Q: A phenylalanine sits among lysines, arginines and methionines on a helical face of the target, large ribosomal subunit protein uL29c from fabids.

The target's sequence is MSTQQINQEVVDLKGDLLMLLLQKSVRNEFKSSEFRRMRKRVARMLTVKREREIEEGINKRLSRKLDKKWKKSIVVRPPPSLKKLQEEEAAEAAKAEKAA

The starting binder, a two-helix minibinder, is SQRARRILRQMRRLLQQMAAIERRMRVVMQQIDITIEQIEFIRADRRRSREERDRIADQLFEILERLARRMERLYRQYNRLSRQFDRLARILM

Backbone model:
């Protein structure tokens, strides 16, 4: 390579570097502000979710307390679970279809 | 030099990878916006029973949490590529 060719290549490389730096700078600035805004919105919603979970926890404690009182006052077995009732209803519906 | 050109090519590839991640992040941000709007809508929907509202809201909050985790992973990946780009740029300066 001649001295003139080497000098021109250095100019070209510096120009290419400057262009890449500019392209990156534009992307970084734009994305950061959008991401920060999105994080704030999500954080507010998760606070709402946590408040609901605390309320549900309180209701669950009350329900368990009532269940214990109910078991102490009743000698008979507790009623079947919701899953069992749904299975029994499905079985009865299947019998009705078959008979029809 | 050949080394300098190789570094510039790697920097261009990093910008392309960062652009692809940014596109994915924009899609996830749209999904987050939609999910938040759906949560707000269902919480105000008086035509449904409280049990139905709570069931639907629980599903939407789970979706929102998954989207948020995905967004954080994409953002970490984006920042890793950005740091690698900056290291290569410093070598050429």
């Amino acid at each position: 390579m001649s001295t003139q060719q080497i000098n021109q290549e250095v100019v070209d490389l510096k120009g290419d570097l400057l262009m890449l730096l500019l392209q990156k700078s534009v992307r970084n600035e734009f994305k950061s502000s959008e991401f920060r805004r999105m994080r704030k919105r999500v954080a507010r919603m998760l606070t709402v979710k946590r408040e609901r979970e605390i309320e549900e926890g309180i209701n669950k404690r009350l329900s368990r307390k009532l269940d214990k009182k109910w078991k102490k006052s009743i000698v008979v077995r507790p009623p079947p679970s919701l899953k069992k009732l749904q299975e029994e209803e499905a079985a009865e519906a299947a019998k009705a279809e078959k008979a029809a | 030099s050949q080394r300098a050109r190789r570094i510039l090519r790697q920097m261009r590839r990093l910008l392309q990878q960062m652009a692809a991640i940014e596109r994915r992040m924009r899609v996830v941000m749209q999904q987050i916006d939609i999910t938040i709007e759906q949560i707000e809508f269902i919480r105000a929907d008086r035509r449904r029973s409280r049990e139905e509202r709570d069931r639907i809201a629980d599903q939407l909050f789970e979706i929102l949490e998954r989207l948020a985790r995905r967004m954080e992973r994409l953002y970490r990946q984006y920042n890793r590529l950005s740091r690698q780009f900056d290291r290569l740029a410093r070598i050429l300066m």

What kind of evidence is there?

A: Every structure and binding outcome here is a computer prediction, not a measurement. Each mutant is compared with the parent, the best binder so far.

Q: True or false: A19G, D33Q and R66Q together would cost the binder some binding.

A: False; predicted binding holds, and the parent stays. In the first helix, position 19 grazes target R27 either way, while Q33 replaces a salt bridge to target R41 with a hydrogen bond, perhaps an adequate substitute. In the second helix, Q66 newly brushes target L82 and Q86.

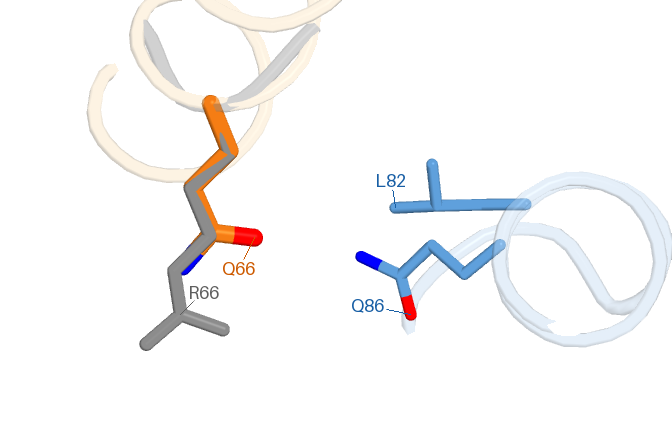
R66Q near target L82 and Q86, with the old side chain gray, the new one orange and target residues blue. Only one of the repeated predictions is pictured each time, with dashes for its possible hydrogen bonds; the text follows the consensus of the predictions, so the two can differ.

Q: Characterise the effect of D54W on binding.

A: Neutral in the prediction, so it is not kept. D54, in the second helix, pairs with target R52 but lies near the like-charged target E56. Tryptophan rests against R52 instead, and the lost attraction may be offset by packing and reduced repulsion.

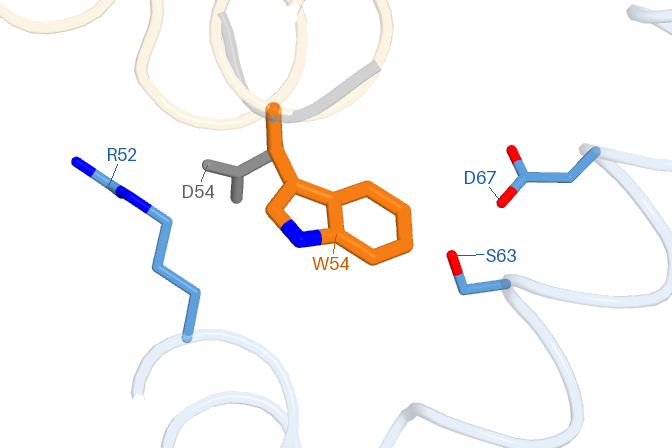
D54W with target R52, S63 and D67.

Q: Is binding worse or better with D86L?

A: Neither; modelled binding is about the same, and the parent stands. Late in the second helix, a salt bridge to target K24 gives way to leucine lying against that lysine. Its long hydrocarbon stem presumably makes a nonpolar neighbour acceptable.

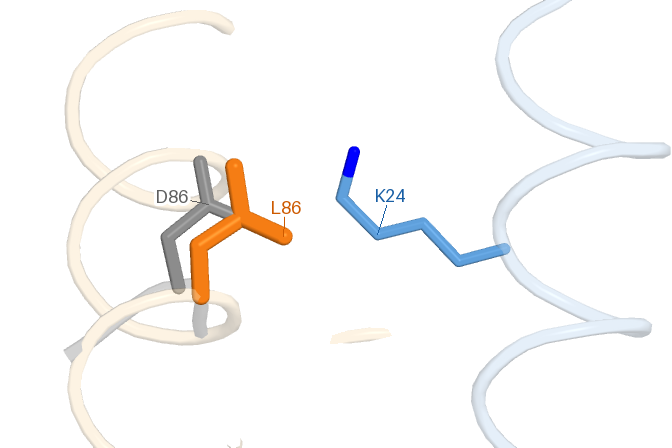
D86L beside target K24.

Q: True or false: R26D, R66Q and A68D would weaken binding.

A: False; predicted binding improves, and this becomes the parent. In the first helix, R26 leans on target F30, whereas D26 forms a salt bridge with target K31, despite the nearby target E34. D68, in the second helix, sits more fully against target V42 than alanine does, and Q66 has no lasting contact. Acids plausibly suit this basic surface, but the pose shifts and no single substitution can take the credit.

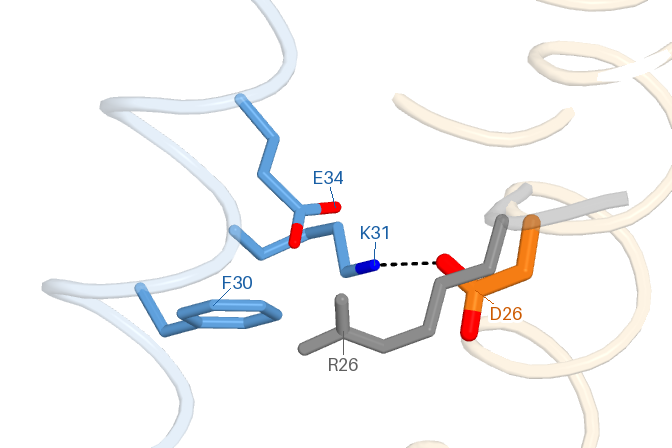
R26D with target F30, K31 and E34.

Q: What is the effect of F61P?

A: Unfavourable: computed binding suffers, and it is dropped. F61 spreads from the second helix across target M45, V48, K49 and R52, while proline reaches only K49. The pose moves, and salt bridges to K49 and R52 disappear. Losing the broad ring probably hurts, as may proline's tendency to kink helices.

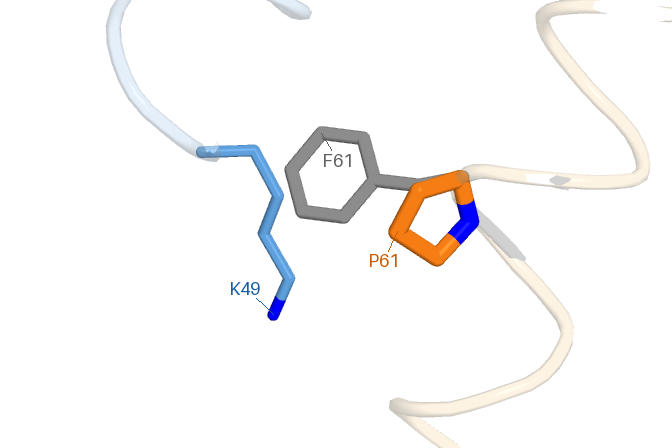
F61P beside target K49.

Q: Is binding worse or better with L8F, M29S and E65K?

A: Far worse, by prediction, so the parent remains. In the first helix, F8 keeps leucine's contacts with target L13, D16, L17 and L20, but the small S29 abandons target E34 and M38. K65 still touches target L46 but loses the salt bridge to target K49. The pose also shifts. Lost methionine packing and an added positive charge are both plausible causes.

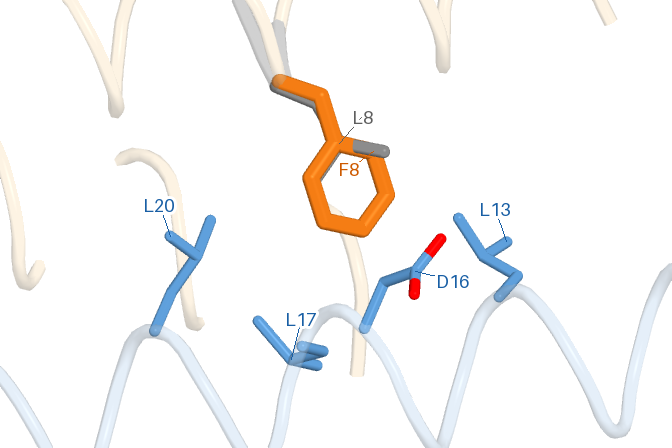
L8F among target L13, D16, L17 and L20.

Q: True or false: E22L with D68T would cost some binding.

A: True, the predicted loss is large, and neither is kept. L22, in the first helix, lies against target R27 and K31 but cannot make glutamate's salt bridge to R27. T68 only skims target V42. Both remove an acid facing a basic target, which may explain the decline.

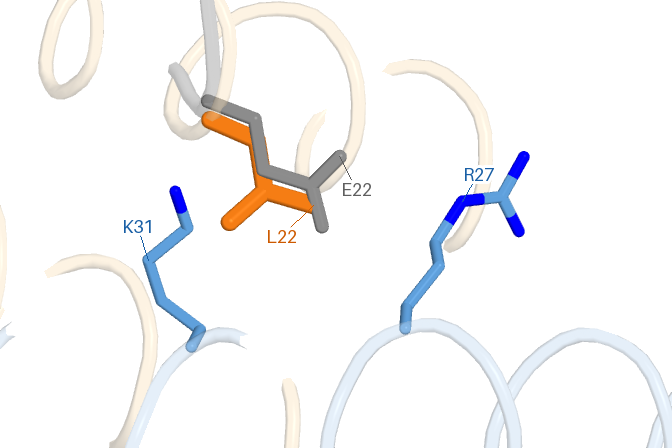
E22L with target R27 and K31.

Q: How would you characterise L8R, F61W and D68E together?

A: Strongly unfavourable for modelled binding; the parent is unchanged. R8 retains only target L20 from leucine's contacts, and a charge seems ill suited to that leucine-rich patch. W61 touches target M45, L46 and K49 but leaves V48 and R52, while E68 still meets target V42. With the pose shifting too, the blame cannot be divided.

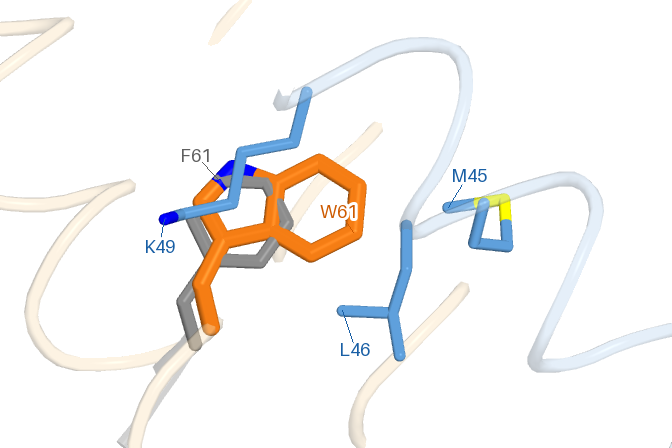
F61W with target M45, L46 and K49.

Q: Worse or better with L8H, L15V and D33E?

A: Worse in the prediction, so these first-helix substitutions are discarded. H8 hydrogen-bonds to the backbone of target L13 but loses L20. The shorter V15 gives up leucine's hold on target L20, Q23 and K24, only grazing L20 and R27. E33 touches target M38 instead of pairing with R41. Thinner packing around L20 may contribute.

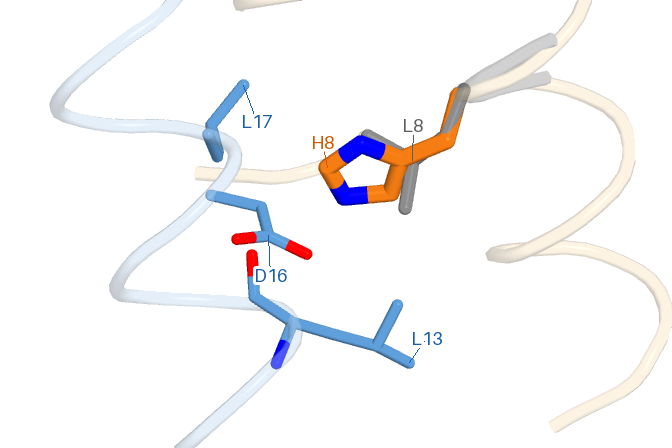
L8H with target L13, D16 and L17.

Q: True or false: E22Y, M29H and E40I would reduce binding.

A: True; predicted binding is far worse, and the parent stays. No reliable arrangement of the complex emerges, so the new contacts are unknown. In the parent's first helix, E22 pairs with target R27, M29 lies against target E34 and M38, and E40 skims target M45. Disturbing the first two is a possible cause.

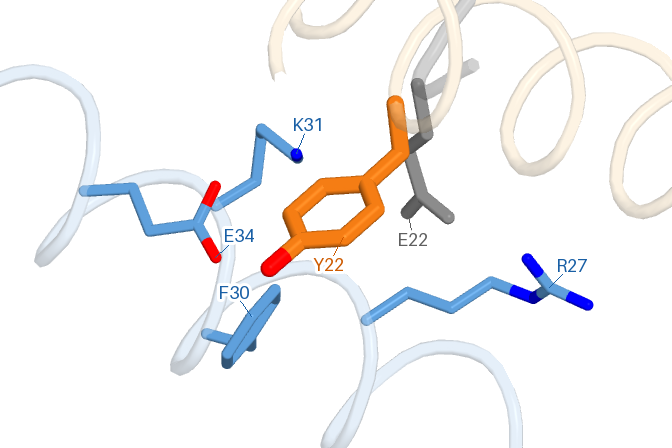
E22Y laid onto the parent's pose, with target R27, F30, K31 and E34.

Q: Characterise the effect of S82D.

A: Unfavourable: expected binding falls, and serine stays. From the second helix, S82 hydrogen-bonds to target K24 and N28. Aspartate keeps the N28 bond and forms a salt bridge with K24, so the local contacts don't explain the decline. Farther away, binder E72 loses its pairing with target R39.

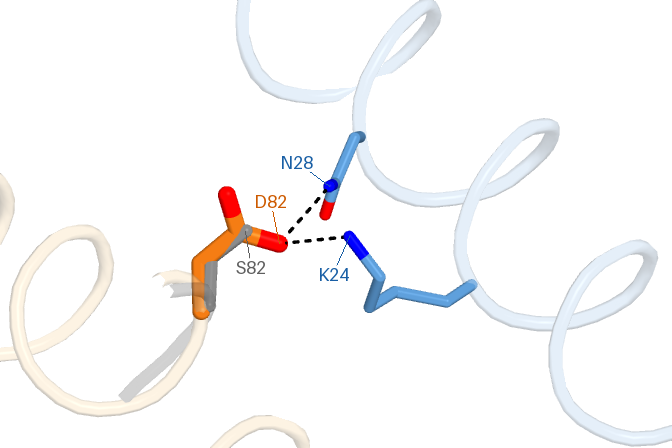
S82D with target K24 and N28.

Q: Is binding worse or better with M71L?

A: Better, as modelled, and this mutant becomes the parent. In the second helix, M71 touches target F35, the site's phenylalanine, while leucine meets both F35 and M38. Binder Y75 also gains a hydrogen bond to target S32. The branched, less flexible leucine probably fits this hydrophobic patch more snugly.

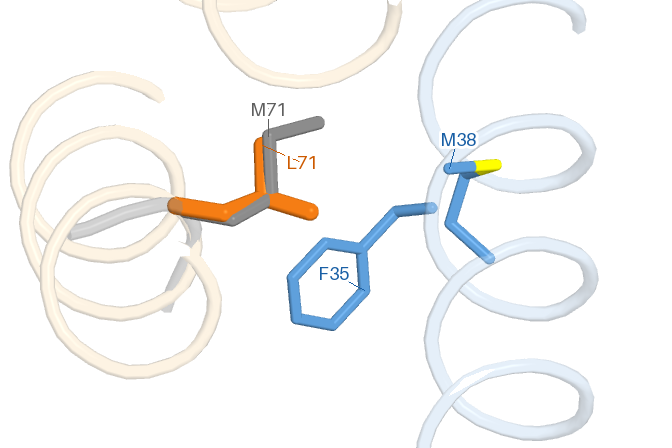
M71L against target F35 and M38.

Q: True or false: S1N, R50Q and E62D would cost some binding.

A: False; predicted binding is retained, without a gain that would replace the parent. At the binder's tip, N1 settles against target L13, which serine only brushes. In the second helix, Q50 loses a salt bridge to target E55, and position 62 has no stable contact either way. That outlying bridge appears dispensable, at least in this combination.

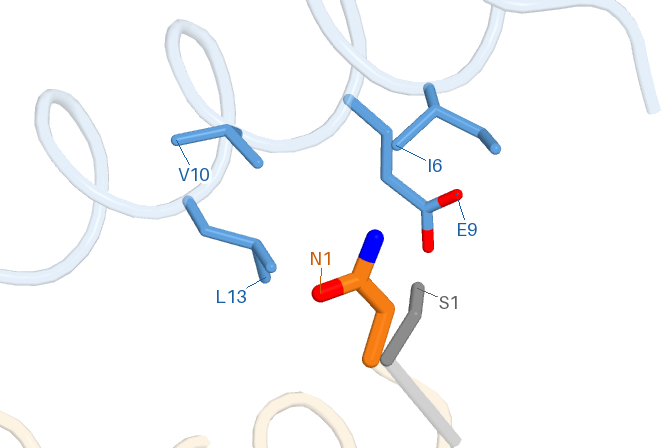
S1N with target I6, E9, V10 and L13.

Q: What effect do E65L and E72K have?

A: A favourable one: computed binding improves, and both enter the parent. These second-helix positions give up salt bridges to target K49 and R39, respectively. L65 keeps the contact with target L46, a natural partner for leucine. K72 lies along R39 despite their like charges, and binder D68, which pairs with R39 in this mutant, may ease the repulsion. The contacts don't fully explain the gain, and neither substitution is tested alone.

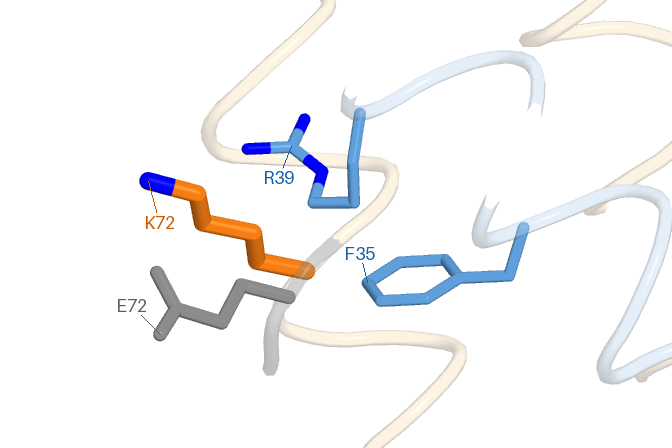
E72K with target F35 and R39.

Q: Worse or better with Y75R?

A: Worse, the prediction says, so tyrosine stays in this second-helix position. Arginine preserves both the hydrogen bond to target S32 and the contact with F35, though binder Y78 loses touch with target N28. A flat aromatic ring may suit F35 better than a flexible, charged chain on an already basic surface.

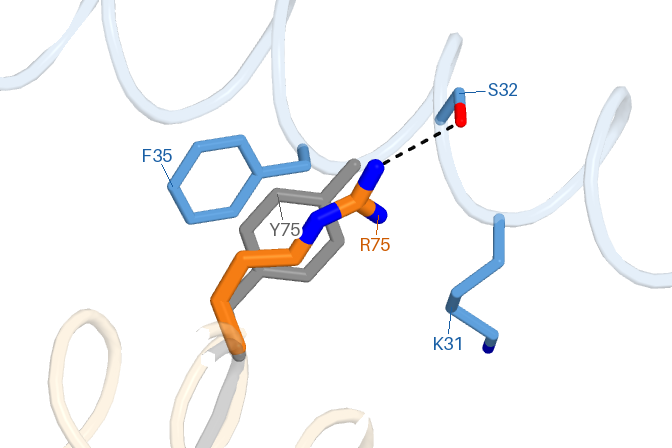
Y75R with target K31, S32 and F35.

Q: True or false: R5K with Y75L would cost binding.

A: True, predicted binding drops sharply, and the parent is retained. In the first helix, R5 rests on target L13 and pairs with D16, whereas lysine pairs with target E9 instead. L75 touches target F35 but cannot hydrogen-bond to S32, and binder L71 loses target M38. This fits a preference for tyrosine at 75, though R5K may share the blame.

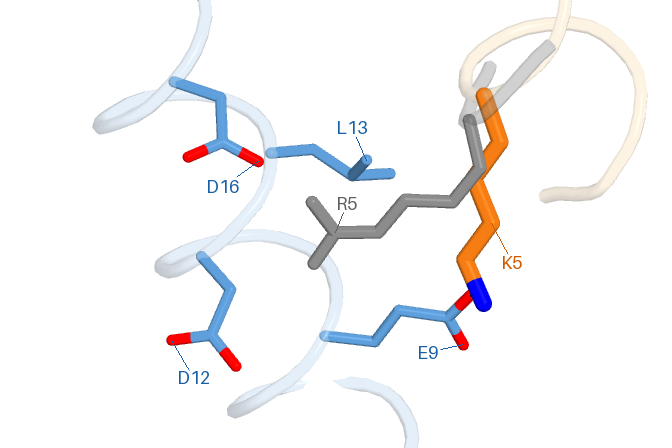
R5K with target E9, D12, L13 and D16.

Q: Which design comes out best overall?

A: The one carrying R26D, E65L, R66Q, A68D, M71L and E72K. Its interface is confidently modelled, and it is predicted to bind far better than the start.

Its sequence is SQRARRILRQMRRLLQQMAAIERRMDVVMQQIDITIEQIEFIRADRRRSREERDRIADQLFEILLQLDRRLKRLYRQYNRLSRQFDRLARILM

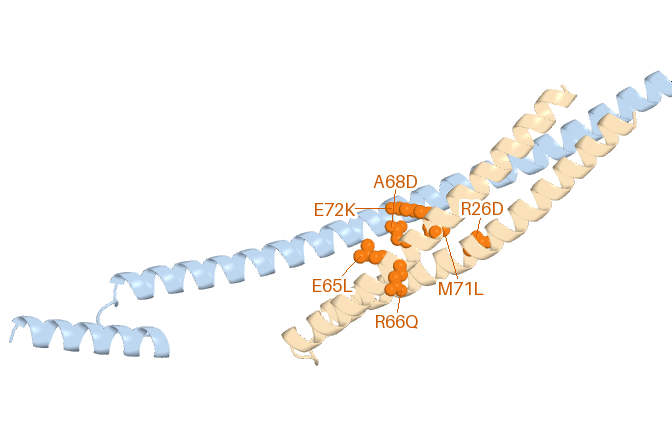
The final complex, with the target pale blue, the binder pale orange and side chains that differ from the start as orange spheres.

Q: What does this target want from a binder?

A: The predictions favour a long hydrophobic strip edged with selected polar partners. Single substitutions give the clearest evidence: phenylalanine at binder 61 across target M45, K49 and R52, leucine at 71 against F35 and M38, tyrosine at 75 by S32 and F35, and serine at 82 by K24.

Combined substitutions suggest, less firmly, leucines at binder 8 and 15 along the target's L17 to K24 stretch, methionine at 29 against M38, and leucine at 65 against L46. They also favour acids at 22, 26 and 68, facing target R27, K31 and R39.

The things to avoid are proline at 61, arginine at 75, aspartate at 82 and, probably, small or polar replacements in the hydrophobic strip. Salt bridges alone are a poor guide: those from 54 and 86 can each give way to nonpolar packing, while adding one at 82 accompanies weaker predicted binding.